Engineer: A phenylalanine sits on a strand at this site on the DUF5753 domain-containing protein from Nocardiopsis aegyptia, with an arginine-rich helix nearby.

The target sequence is: MEFASQTVPGLLQTEDYARDLLRSYYPPMTDEEVERQVQGRLRRQEILRSDTPPLLWFVLDEAVLRRPVGDDSVFRAQLERLVVAGRDRRIKIQVMPFERRAHAGLSGMMVILQLPEERAVYAEAPGTAHITTIEQEVAERMLSFNAICEKALSVEESLQMIASMLGEP

The starting minibinder is: SDEEEVEELIDLFEKLIELRDEAREAGREDAASKIEDVLEEMYDILVKFEKVVKANKNPSKKLLKRVHKIRILVIAVLLFGGN

Co-folded model of the target and the binder:
């Protein structure tokens, strides 16, 4: 079960992308259950609008940008949201292109969350996800994250890649 | 202020309960169980922190460290733990 390895992080999802993704889950939920969870996800995104939102640094596998959810208009709107989010001064998005990922050790996404007092690391692996604030684990994860970032596209290159996909027929 | 921080933690606690319930509704019992563990730790911290704040005392450095660590952990769970 490779759930989290191939989808846009929930905090960056549009409403329509989240709805179509949740509708794809098994066992199937009712429309009312889907809508409740869509609204819950959007409500949790409000954390980004607080007075002191966390700094967020994402490294995403290129597969996230190539696996459609919903119809073409839903998926394209989702890619537009990523470009807008990546232009926010508190959000960095880097993409690991297919040709580089074999040597990087990235098997999903990695995210660094930074607040003035603390740091957290979110990392995905096949069949699991891990969140840590334990200093030794954060330090170890930061070494891997730095190595991954060195092999990924730069922030600027990553946003340009996403934007070019929006220009494709 | 410390009182504002207590209120923020209570709000995050309520959001985390909602996320746990969503995970259960979706049949993701492993995720719900992990969220429950976080809720238990958060509750212990909240009880201690609220008691200190209501007594108009300064929390210890150890307690503040726990408060700040649980806060960012819960924020991360809320932002990324919904799948």

Analyst: Every structure and binding outcome here is computed, not measured. Each step edits the best binder so far, called the reference.

Engineer: L19, on binder helix 1, only grazes target R44. Any binding benefit from L19F?

Analyst: Yes, a predicted benefit. F19 rests against R44, probably because a broad ring suits the arginine's long chain and flat tip. L19F enters the reference.

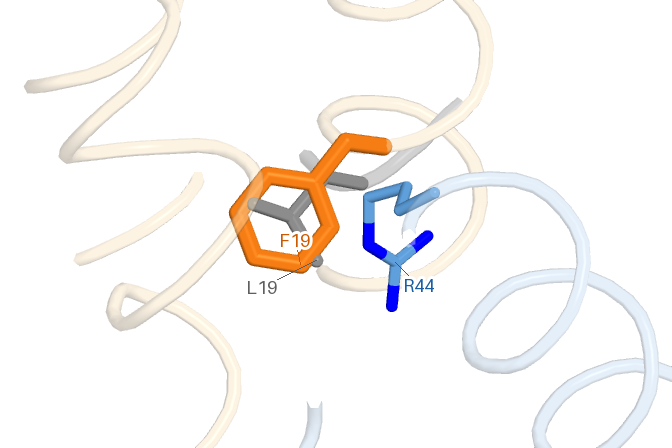
L19F beside target R44, with the old side chain gray, the new one orange and the target blue. Dashes in these pictures mark polar contacts in a single prediction; some don't hold up in repeat predictions, and the text doesn't count them.

Engineer: Binder K34 has no lasting contact, R71 touches target L115, and I72 nestles among L113, Q114, L115, E118, R119 and A120. Would K34D+R71H+I72F outcompete the reference?

Analyst: No, it is predicted to lose heavily, and no reliable bound arrangement emerges. Phenylalanine may be too bulky at 72, but the edits can't be separated.

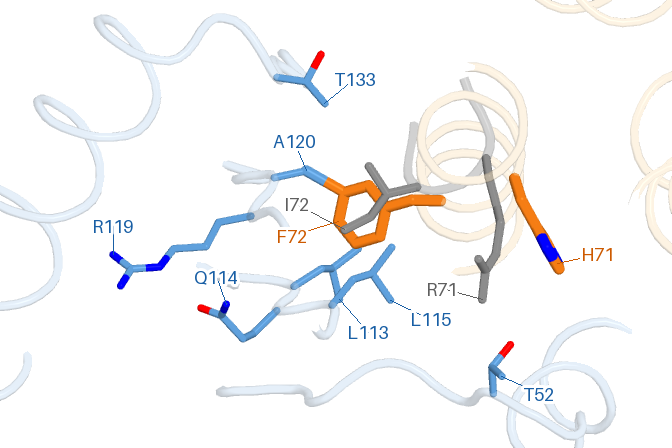
I72F and R71H, with target L113, L115, R119 and A120.

Engineer: Binder L78 lies against target R44 and I47, with a backbone hydrogen bond to R44. What does changing it alongside I72, in I72M+L78Y, do to binding?

Analyst: It weakens predicted binding. Y78 adds target L11, but M72 loses Q114, L115 and A120. The binder shifts, breaking its K65 salt bridges. Methionine may fit less snugly, though the tyrosine could also be responsible.

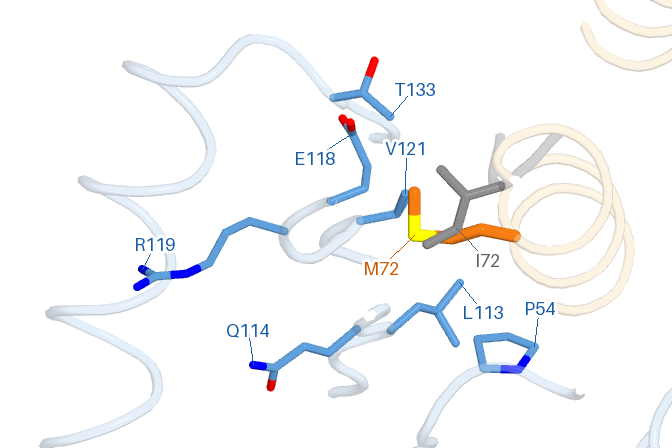
I72M, with target L113, Q114, E118 and R119.

Engineer: Binder E8 brushes target T52, while E22 contacts Q37 and forms a salt bridge with R44. Any benefit from E8Y+E22N?

Analyst: None. It's a large predicted liability. Y8 only skims target I47 and S50, and N22 skims R36, Q37 and G40. Losing the charge that pairs with R44 is a plausible cause, though it isn't isolated.

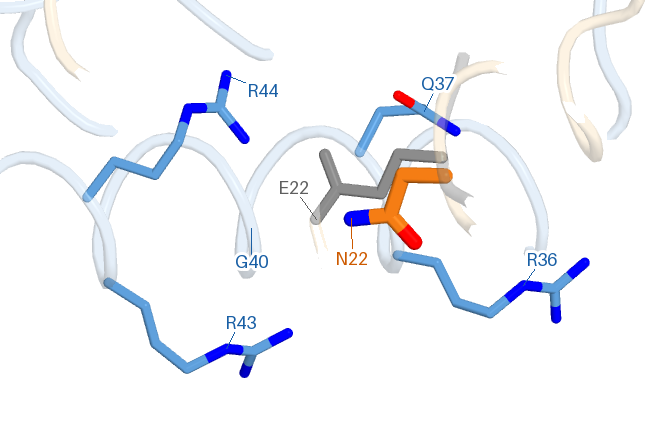
E22N, with target R36, Q37, G40 and R44.

Engineer: Back to binder I72, seated between target L113, L115, A120 and their neighbors. Would I72D alone outcompete the reference?

Analyst: No, it is expected to lose. D72 hydrogen-bonds to the target backbone at E117 and E118, but leaves L113 and A120 as the binder moves. Those polar bonds apparently don't repay the lost hydrophobic packing.

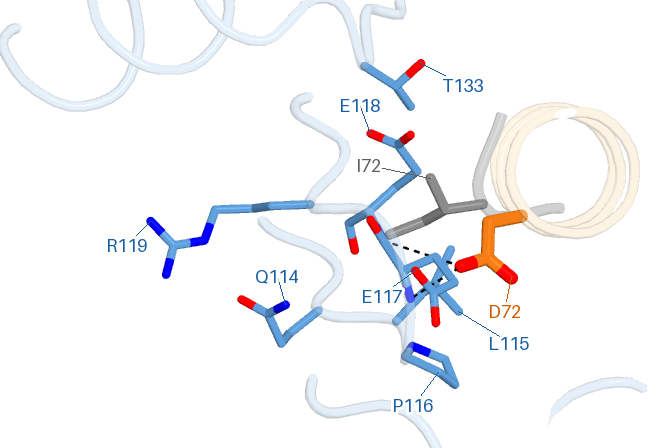
I72D, with target L115, E117 and E118.

Engineer: Binder K15 scarcely reaches target R43 and E46, and L73 just brushes I131 and T133. What does K15Y+L73Y do?

Analyst: It strengthens modelled binding, and both edits are kept. Y15 hydrogen-bonds to target R43 and E46 and lies against R43 and I47, while Y73 settles onto I131 and T133. Both rings seem to firm up marginal contacts, so neither gets sole credit.

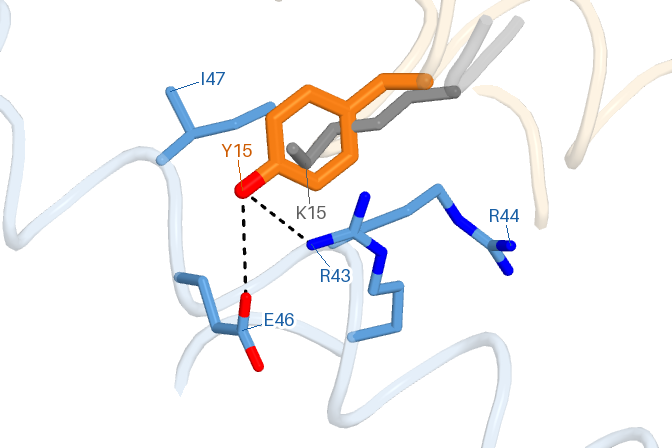
K15Y, with target R43, R44, E46 and I47.

Engineer: Binder E8 now hydrogen-bonds to target T52, E25 pairs with R36, and F80 sits among L11, F58, V111, L113 and Y122. Any benefit from E8F+E25K+F80M?

Analyst: None, and the predicted cost is large. The binder shifts, F8 and K25 hold no stable contact, and M80 touches target M109, V111 and Y122. Reversing a charge beside R36 and removing the ring beside F58 could each contribute.

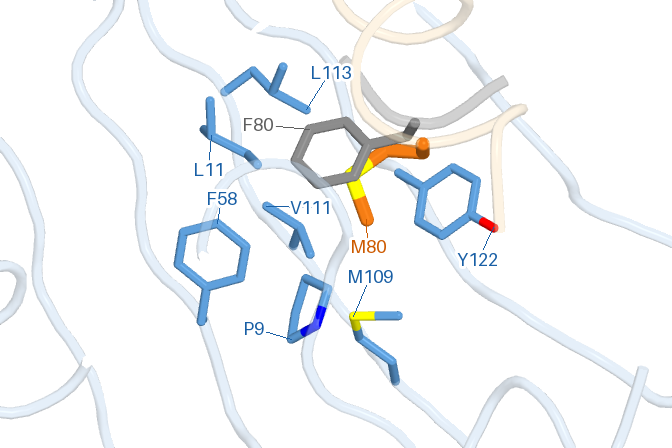
F80M, with target L11, F58, M109, V111 and Y122.

Engineer: In that same hydrophobic pocket around target F58, would F80Y alone beat the reference?

Analyst: No, it is predicted to fall far behind. Y80 touches the same target residues, so the contacts don't explain it. One possibility is the cost of burying a hydroxyl without a hydrogen-bond partner.

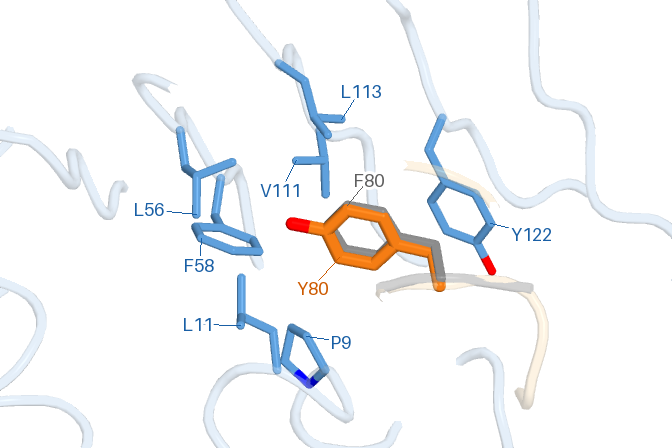
F80Y, with target L11, F58, V111, L113 and Y122.

Engineer: Binder H68 leans on target E117 and E118. What does H68Y do to binding?

Analyst: Nothing notable; predicted binding holds steady. Y68 meets the same glutamates, suggesting that either ring serves. The reference keeps histidine.

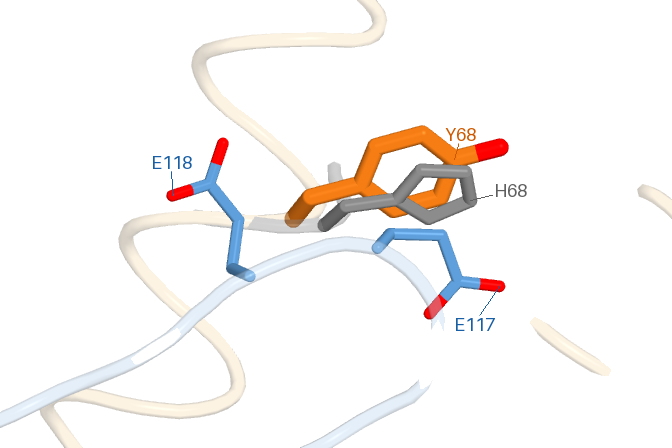
H68Y, with target E117 and E118.

Engineer: Binder E22 touches target Q37 and pairs with R44. Any benefit from E22D?

Analyst: No predicted benefit, no harm, and E22 stays. D22 keeps the R44 salt bridge and makes a backbone hydrogen bond to Q37. Charge seems to matter more than length here.

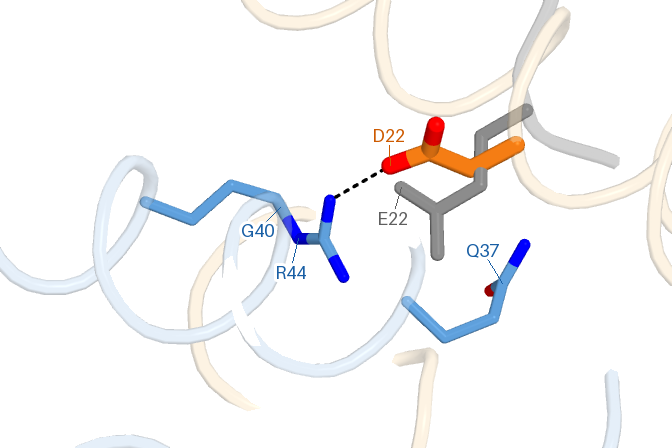
E22D, with target Q37, G40 and R44.

Engineer: Binder F19 rests on target R44. Would the F19Y variant outcompete the reference?

Analyst: No, it loses by a wide margin in the prediction. Y19 has no lasting contact, and the binder repositions, losing its Y15 packing and the bridge from its E18 to target R43. The hydroxyl may not be accommodated where the plain ring sits.

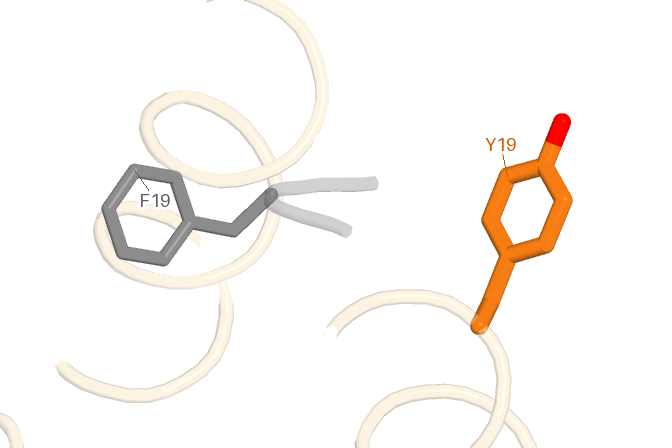
F19Y, with the earlier binder laid onto the variant's pose.

Engineer: Binder L78 contacts target R44 and I47, and F80 occupies the pocket at F58. What does L78F+F80E do?

Analyst: It sharply weakens predicted binding, leaving no dependable placement on the target. Putting a charge into a hydrophobic pocket is the likely problem, although extra bulk at 78 may contribute.

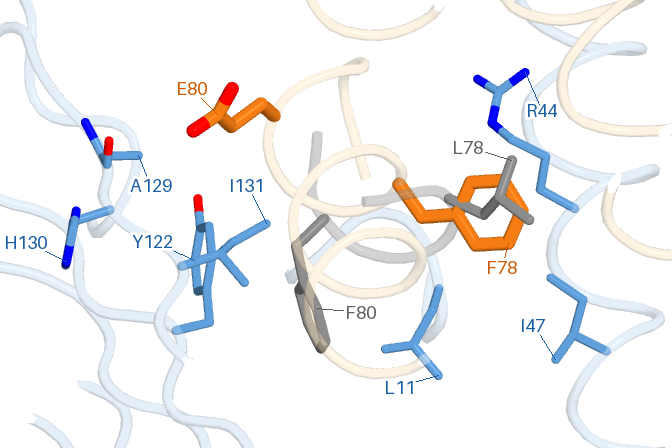
F80E and L78F laid onto the reference pose, with target L11, R44, I47 and Y122.

Engineer: Binder H68 touches target E117 and E118, I75 touches I47 and P54, and G82 hardly reaches R41. Any benefit from H68Y+I75Y+G82D?

Analyst: Yes, a predicted benefit, and all three are carried forward. Y68 keeps the same neighbors. Y75 adds target P53 and a hydrogen bond to S50, while D82 forms salt bridges with R41 and R44 and a backbone hydrogen bond to R41. Since H68Y alone is neutral, the gain probably comes from one or both of the others.

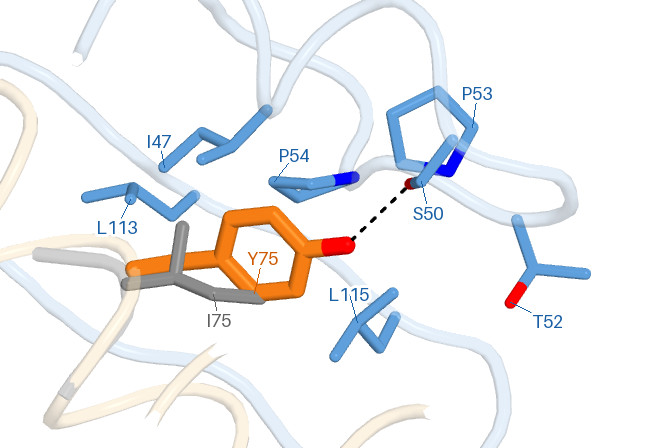
I75Y, with target I47, S50, P53 and P54.

Engineer: Binder E8 now grazes target S50 and T52, and E18 forms a salt bridge with R43. Would E8Q+E18N outcompete this reference?

Analyst: No, it is expected to lose badly. Neither amide keeps a stable contact, and the binder shifts, its Y15 losing the hydrogen bonds to target R43 and E46. The E18 bridge may hold helix 1 in place, but E8Q can't be excluded.

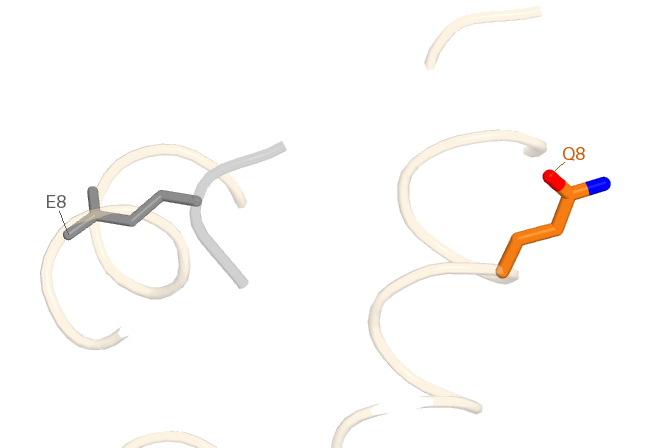
E8Q, with the earlier binder laid onto the variant's pose.

Engineer: Binder V47 makes no regular contact, R71 hydrogen-bonds to target T52 and touches L115, and I72 retains its seat by L113 and A120. What does V47S+R71Q+I72V do?

Analyst: It greatly weakens modelled binding. Q71 keeps target L115 but loses T52, and V72 loses Q114. S47 stays off the target, though it might disturb the binder's own packing. Any of these could matter.

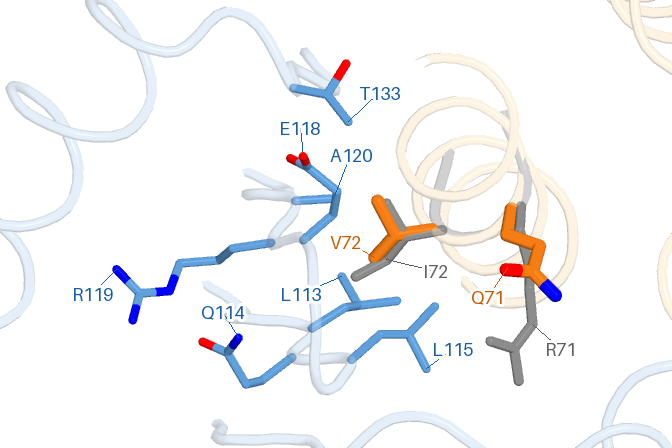
I72V and R71Q, with target L113, Q114, L115 and A120.

Engineer: Which design comes out best overall?

Analyst: The one carrying K15Y+L19F+H68Y+L73Y+I75Y+G82D. It is predicted to bind far better than the start, with a confidently modelled interface.

Its sequence is: SDEEEVEELIDLFEYLIEFRDEAREAGREDAASKIEDVLEEMYDILVKFEKVVKANKNPSKKLLKRVYKIRIYVYAVLLFGDN

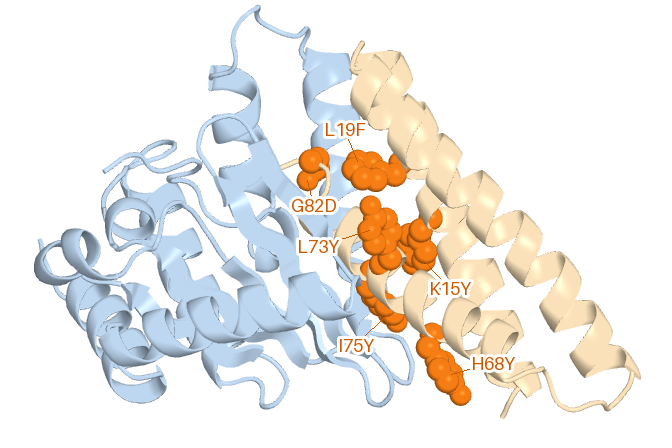
The final complex, with the target pale blue, the binder pale orange and side chains that differ from the start as orange spheres.

Engineer: So what does this target want from a binder?

Analyst: The predictions favor a hydrophobic center on binder helix 3: phenylalanine at 80 against target F58, isoleucine at 72 by L113 and L115, and leucines at 78 and 79 on I47. Around it they favor phenylalanine at 19 on target R44, and tyrosines at 15, 73 and 75, though those tyrosines are supported only in combinations.

They also favor acids facing the target's arginines: binder E18 with R43, either acid at 22 with R44, E25 with R36, and D82 with R41 and R44. Binder R71 supplies hydrogen bonds to target T52, and 68 takes histidine or tyrosine.

The clearest things to avoid, each predicted from a single edit, are a ring hydroxyl at 19 or 80 and aspartate at 72. Combined edits also argue against resizing I72 or removing the acids at 18, 22 and 25.